# Mutating a nanobody at its interface with LicT

A tyrosine projects from a helix of the transcription antiterminator LicT from Dorea, offering both an aromatic face and a hydroxyl group. Around it lie hydrophobic side chains, charged residues and a loop, which together form the site for a 117-residue nanobody. All structures and binding outcomes here are computed, and none is measured.

Target sequence, possibly a single domain of LicT: MHIVSAELGNGSNVDVNKITKLINAVLQIVRIHFKIEFNEKSISYERFLTHLKFFATRVFDNTIYQDSMQEIYKVLIEENEYAYSGVRKIVEYIEKQYSYKLTIDERLYLLIHIKRILDEQSE

Starting nanobody: EVQLVESGGGLVQPGGSLRLSCAASGGDSNMDNVGWFRQAPGKEREFVAAIFTSLGSTAYADSVKGRFTISADNSKNTAYLQMNSLKPEDTAVYYCAKLRDDLRYDWGQGTLVTVSS

Predicted starting complex, target first:
């Protein structure tokens, strides 16, 4: 399991240990749910990890960036049900553990990253 | 930081067609997650179309379905919006946007489309 280093910017109140714990929990949910091992040298893994660093920061800072993709949300989930099943477990964990309700855009980007990683497993 | 440049806007009569291009350069130039938005005078920016190449999916606002087609060519780091059967209500500045890993958009400067007889 890759441990996230303190590569985030010099935010005055960002707790690296909390960020690392959240990221590792999400990575473990994906590993266990899909029964995969990450290729930690792949570009897709690096992009996923980068996304998770920003996501974790938003969870702890309560910073909300919101652009609406609502018109396509339902279609994308229906077309990608297997990958979205992992997103659902992440949503449930984060909402329960951190009282943070993921936006539609946040769910879609988790879906995009997870789908990319899963597709690399079959190549 | 990626730079996005839209082109292809102009004046067209109702029923006409235009093809918009969005070329990316610098930073992460892939066109994996790209959208087109538009803003008419005095209105809020609204979603037009999006493409998610890693999902193999596209989406369109109801007002443009069947008339507009989004595509991307990652060998050229370019996304396209083919606009057919244009109506006066399609008059707007059209913006290309690329979604970053931090959920923020990189925006182009926009290209004006005017549909008028």

Numbering runs sequentially along each chain and follows no antibody scheme. The nanobody's binding loops are CDR1, CDR2 and CDR3. Each design is made from and compared with the best so far, called the working design.

## Glutamate in place of Asp101

Glutamate at this CDR3 position improves predicted binding. Aspartate rests against the target's His51 and hydrogen-bonds to it through the backbone. Glutamate keeps that bond, adds hydrogen bonds to His51 and His113, and touches Tyr109 of LicT. Its extra methylene probably lets the same charge reach more partners. Although the nanobody's Asp32 loses its salt bridge to the target's Arg47, this becomes the working design.

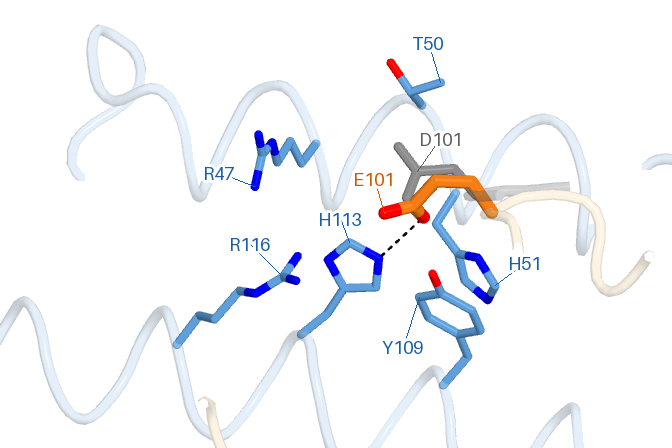
Glutamate (orange) in place of Asp101 (gray), with target residues in blue, including His51, Tyr109 and His113. In every panel, a dashed line is a polar contact in that particular model; the description keeps to bonds found in a majority of the models.

## Tyrosine in place of Phe52, arginine in place of Ser54

Predicted binding is reduced by this CDR2 pair. Tyrosine keeps most of phenylalanine's hydrophobic contacts but loses the target's Met69. Ser54 hydrogen-bonds to the target's Arg116, whereas arginine brings a second positive charge close to it. Repulsion is a plausible cause, though neither mutation is tested alone.

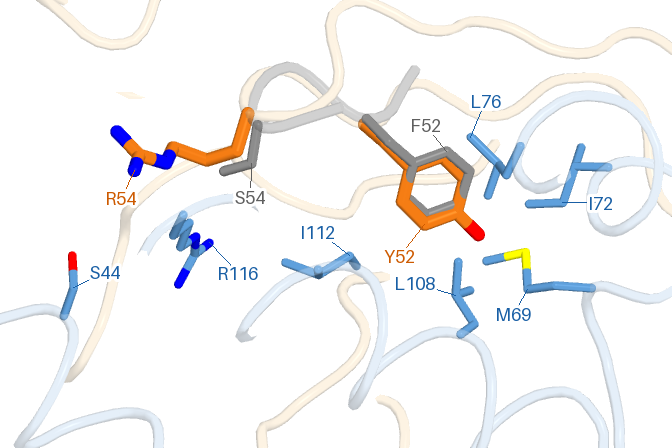
Tyrosine in place of Phe52 and arginine in place of Ser54, near the target's Met69, Ile112 and Arg116.

## Lysine in place of Asn30, threonine in place of Leu55

Together these reduce predicted binding, and the nanobody cannot be placed reliably. In the working design, Asn30 of CDR1 only grazes the target's Arg47, while Leu55 of CDR2 nestles against Leu76, Leu111, Ile112 and Lys115 of LicT. Shorter, more polar threonine may fill that patch poorly, and lysine may repel Arg47.

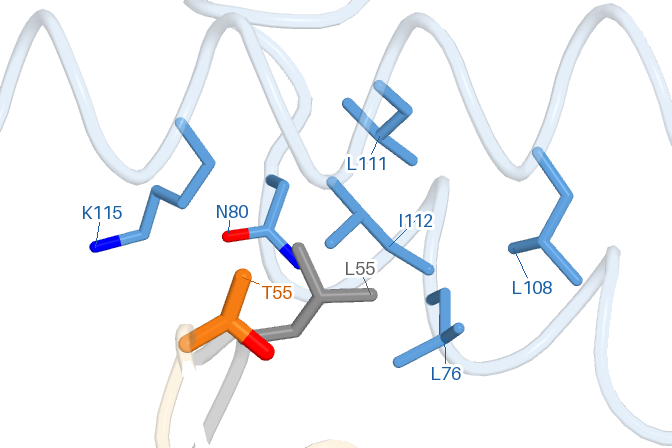
Threonine in place of Leu55, beside the target's Leu76, Leu111, Ile112 and Lys115.

## Aspartate in place of Leu55, isoleucine in place of Asp102

Here predicted binding is greatly reduced, with no dependable model of the complex. Aspartate would put a charge into leucine's largely hydrophobic patch, which is usually costly. Asp102 of CDR3 lies against the target's Phe54 in the working design, and its replacement may also contribute.

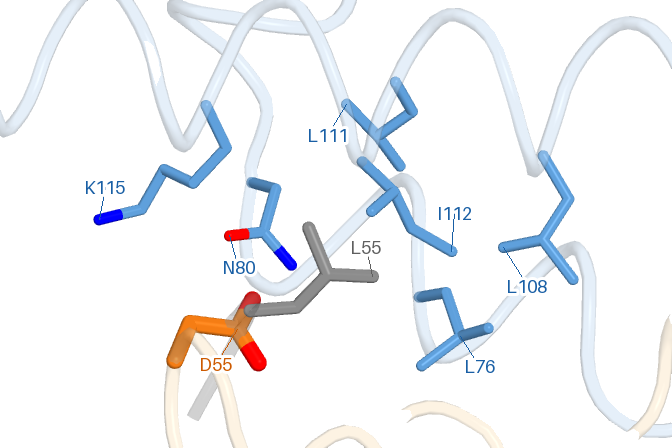
Aspartate in place of Leu55, laid onto the working design's pose near the target's Leu76, Leu111 and Ile112.

## Tyrosine in place of Leu55

This mutation alone reduces predicted binding and leaves the pose uncertain. Tyrosine offers ample nonpolar surface, but its ring is longer and flatter than leucine. The patch around the target's Leu76 and Ile112 therefore seems to select for shape as well as hydrophobicity.

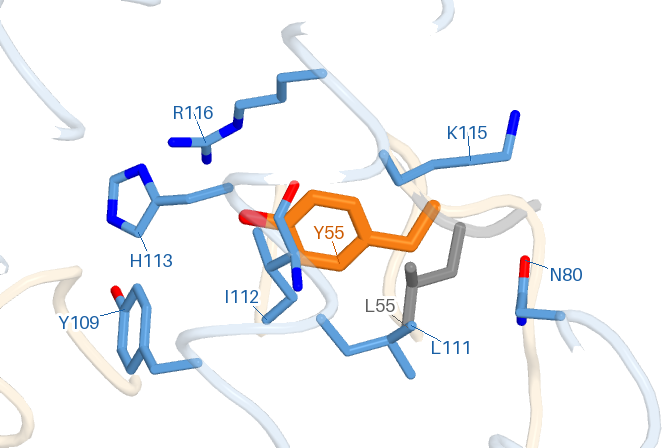
Tyrosine in place of Leu55, laid onto the working design's pose near the target's Leu111, Ile112 and Lys115.

## Serine in place of Asn33, arginine in place of Ser57, histidine in place of Leu103

With one mutation in each loop, predicted binding is reduced and no trustworthy pose emerges. In the working design, Asn33 hydrogen-bonds to the target's Tyr109 and Ser57 to its Glu79, while Leu103 lies against Arg58, Asp105, Glu106 and Tyr109 of LicT. Disturbing any of these could account for the loss.

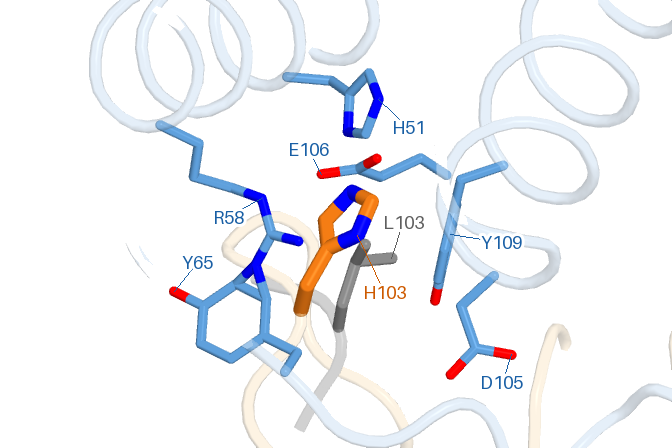
Histidine in place of Leu103, among the target's Arg58, Asp105, Glu106 and Tyr109.

## Serine in place of Asp32, methionine in place of Arg100, leucine in place of Tyr105

Predicted binding is reduced, and the nanobody's placement is unresolved. Asp32 of CDR1 forms a salt bridge with the target's Arg116, which serine cannot make. In CDR3, Arg100 merely brushes the target's Tyr109, but Tyr105 covers Ser68 and Met69 of LicT and hydrogen-bonds to its Asp105. Leucine's side chain cannot supply that bond, so either lost polar interaction may matter.

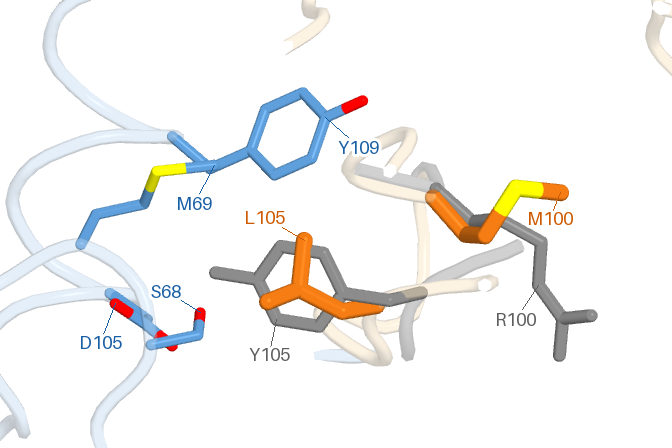
Leucine in place of Tyr105 and methionine in place of Arg100, near the target's Ser68, Met69, Asp105 and Tyr109.

## Valine in place of Phe52, phenylalanine in place of Leu99, tryptophan in place of Tyr105

The combination improves predicted binding. Valine keeps the target's Leu76 and Ile112 but gives up Met69, Ile72 and Leu108. Phenylalanine in CDR3 retains leucine's hold on the target's Tyr109 and also reaches its Met69, Asp105 and Leu108. Tryptophan hydrogen-bonds to the target's Ser68 instead of Asp105.

One ring thus appears to take over space vacated by another, though no single mutation can be credited. All three enter the working design.

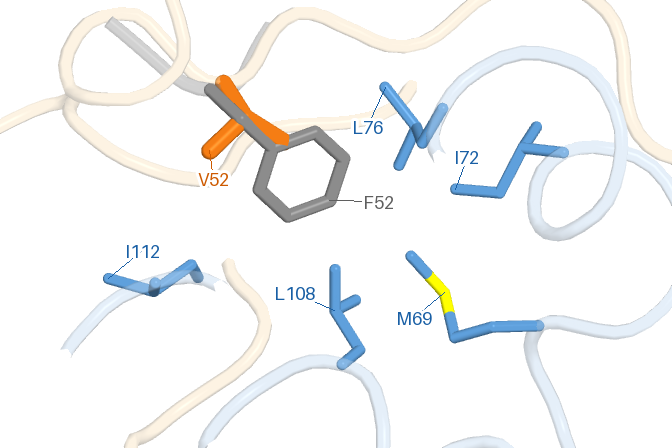
Valine in place of Phe52, facing the target's Met69, Ile72, Leu76, Leu108 and Ile112.

## Leucine in place of Val52, glycine in place of Arg100

These mutations leave predicted binding reduced. Leucine, although larger than valine, keeps the target's Leu76 and loses Ile112, and the nanobody's Phe99 parts from the target's Leu108. Glycine, like arginine, hardly meets the target. Poorer fit at position 52 or a more flexible CDR3 could be responsible.

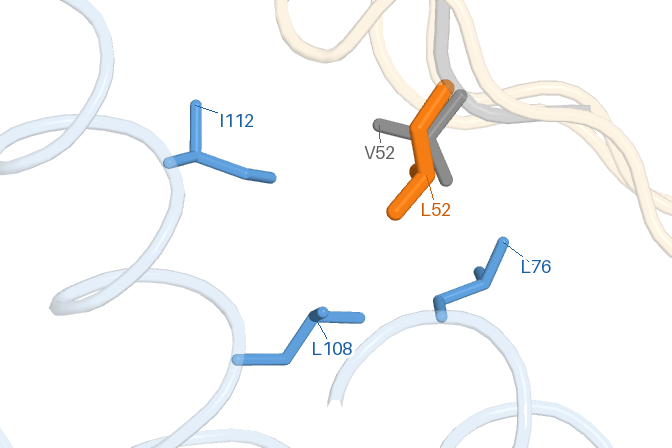
Leucine in place of Val52, near the target's Leu76, Leu108 and Ile112.

## Glutamine in place of Ser57, methionine in place of Trp105

The result is reduced predicted binding. Serine hydrogen-bonds to the target's Glu79 and Asn80, whereas glutamine simply leans against its Leu76. Methionine gives up tryptophan's hydrogen bond and close contact with the target's loop, only skimming Ser68. New CDR3 contacts with Phe54 of LicT apparently fail to compensate.

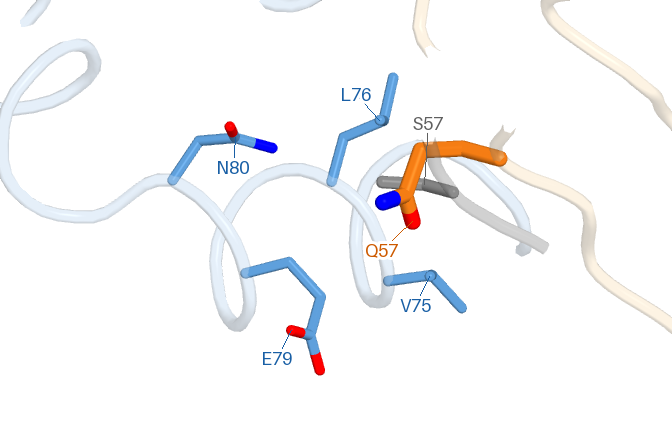
Glutamine in place of Ser57, beside the target's Leu76, Glu79 and Asn80.

## Valine in place of Asp32

Predicted binding is reduced by this single mutation. The salt bridge to the target's Arg116 disappears, and valine finds no lasting partner. The neighboring Asn33 also loses its hydrogen bond to the target's Tyr109, suggesting that the acid helps hold CDR1 in position.

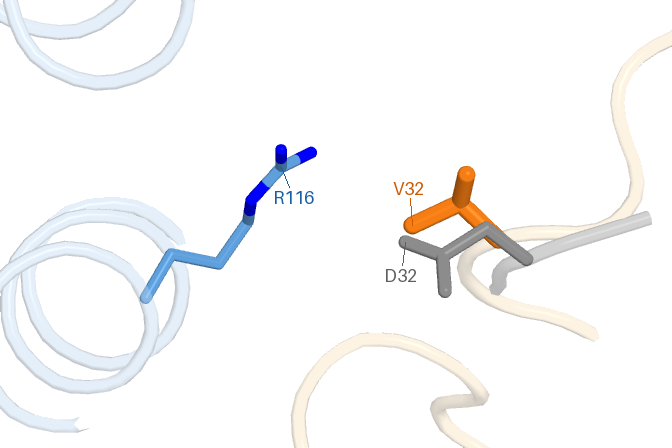
Valine in place of Asp32, near the target's Arg116.

## Valine in place of Asn33, tyrosine in place of Trp105

This pair greatly improves predicted binding. Valine trades asparagine's hydrogen bond for nonpolar contact with the target's Tyr109. The restored tyrosine covers Ser68 and Met69 of LicT and hydrogen-bonds to both the Ser68 backbone and the target's Asp105.

The nanobody's Phe37, Val52 and Ser57 also gain contact with the target's Met69, Ile72 and Leu76, respectively, which suggests a snugger fit overall. Both mutations join the working design and share the credit.

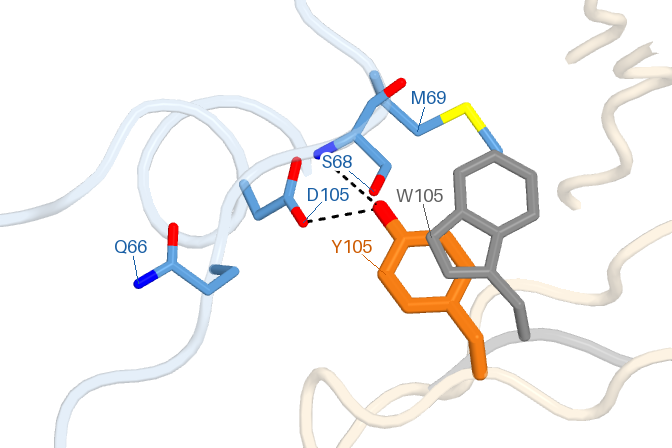
Tyrosine in place of Trp105, with the target's Gln66, Ser68, Met69 and Asp105.

## Tryptophan in place of Ala59, aspartate in place of Glu101

Predicted binding is greatly reduced. Tryptophan in CDR2 adds the target's Glu71 to alanine's contacts with Ile72 and Val75, but the nanobody's Val52 and Ser57 lose their new contacts, perhaps through crowding. Aspartate keeps the backbone bond to the target's His51 but loses glutamate's other bonds to His51 and His113, its salt bridge to Arg47 and its contact with Tyr109. This agrees with the earlier preference for the longer acid, although tryptophan may add to the loss.

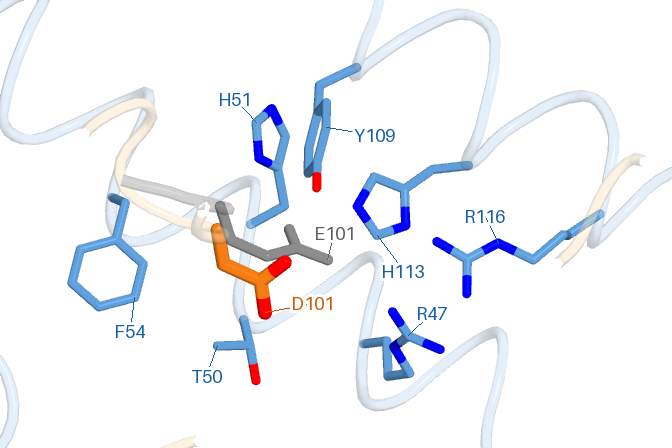
Aspartate in place of Glu101, near the target's Arg47, His51, Tyr109 and His113.

## Glycine in place of Ser54, isoleucine in place of Leu55

These neighboring mutations reduce predicted binding. Glycine lacks the hydroxyl of serine and loses the hydrogen bond to the target's Arg116. Isoleucine still meets Leu76 and Lys115 of LicT but misses Ile112, possibly because it branches closer to the backbone than leucine does.

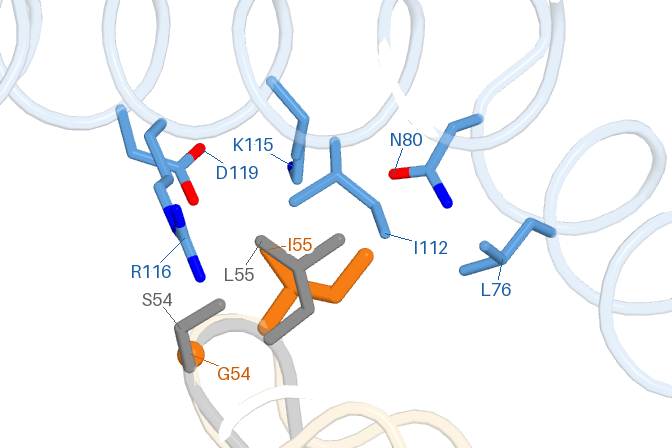
Isoleucine in place of Leu55 and glycine in place of Ser54, near the target's Leu76, Ile112, Lys115 and Arg116.

## Tryptophan in place of Val33

With tryptophan here, predicted binding is greatly reduced. Valine touches the target's Tyr109, while the large ring also reaches Met69, Leu108 and Ile112. The nanobody's Phe99 meanwhile loses Leu108 of LicT, so the two rings probably compete for space. Touching more residues need not mean a better fit.

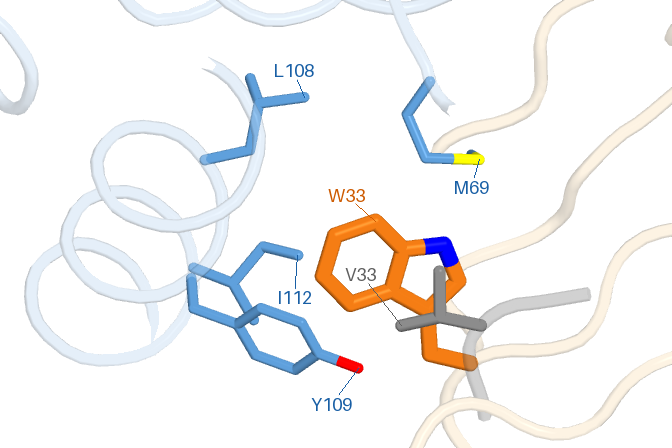
Tryptophan in place of Val33, among the target's Met69, Leu108, Tyr109 and Ile112.

## Leucine in place of Phe99

Returning to leucine improves predicted binding. It gives up the target's Leu108 but keeps Met69, Asp105 and Tyr109, including the backbone hydrogen bond to Tyr109. The nanobody's Val33 now reaches the target's Met69, suggesting that the smaller side chain lets its neighbor settle in. The mutation is kept, and it shows that one member of a successful combination can still be bettered.

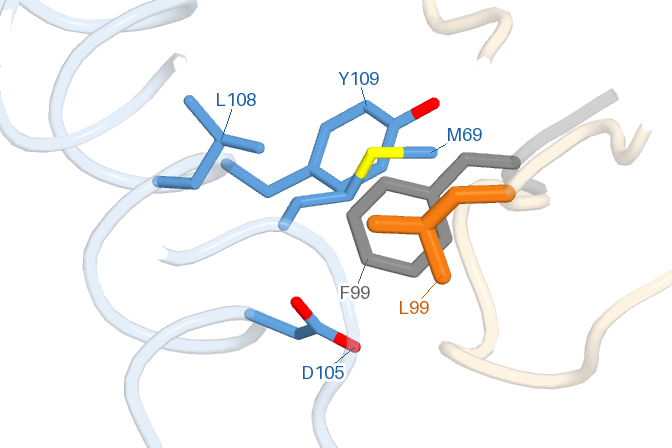
Leucine in place of Phe99, beside the target's Met69, Asp105, Leu108 and Tyr109.

## The final design and what LicT favors

The design with Leu99 restored is the best overall. Its interface is confidently modelled, and predicted binding is greatly improved over the start. It carries valine in place of Asn33, valine in place of Phe52 and glutamate in place of Asp101.

Final sequence: EVQLVESGGGLVQPGGSLRLSCAASGGDSNMDVVGWFRQAPGKEREFVAAIVTSLGSTAYADSVKGRFTISADNSKNTAYLQMNSLKPEDTAVYYCAKLREDLRYDWGQGTLVTVSS

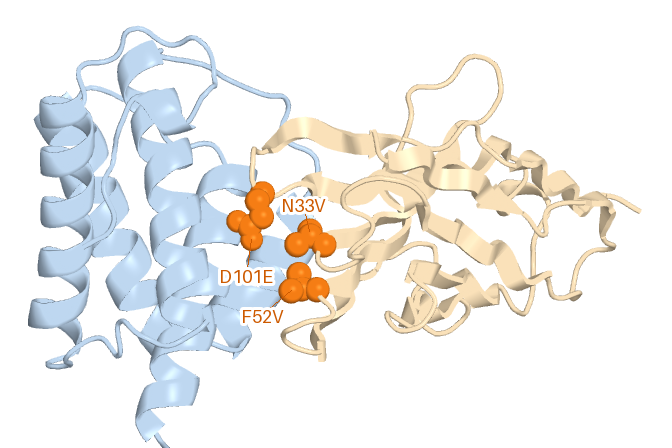
The final complex, with the target pale blue, the nanobody pale orange and side chains that differ from the start as orange spheres.

The predictions favor modestly sized aliphatic side chains at the center of the interface. The nanobody's Val33 and Leu99 share the target's Met69 and Tyr109, while Val52 and Leu55 cover its Ile112, with Leu55 also reaching Leu76.

Around this core, they favor polar groups of the right reach: Glu101 for the target's His51 and His113, Asp32 for its Arg116, and Tyr105 for its Ser68 and Asp105. Serines at nanobody positions 54 and 57 and Leu103 are worth retaining, though they are only ever changed alongside other residues.

The predictions disfavor large rings at nanobody positions 33 and 55, a shorter acid at 101 and loss of the acid at 32. Less certainly, they argue against a small polar residue at 55, bulk at 59 and positive charge beside the target's Arg116.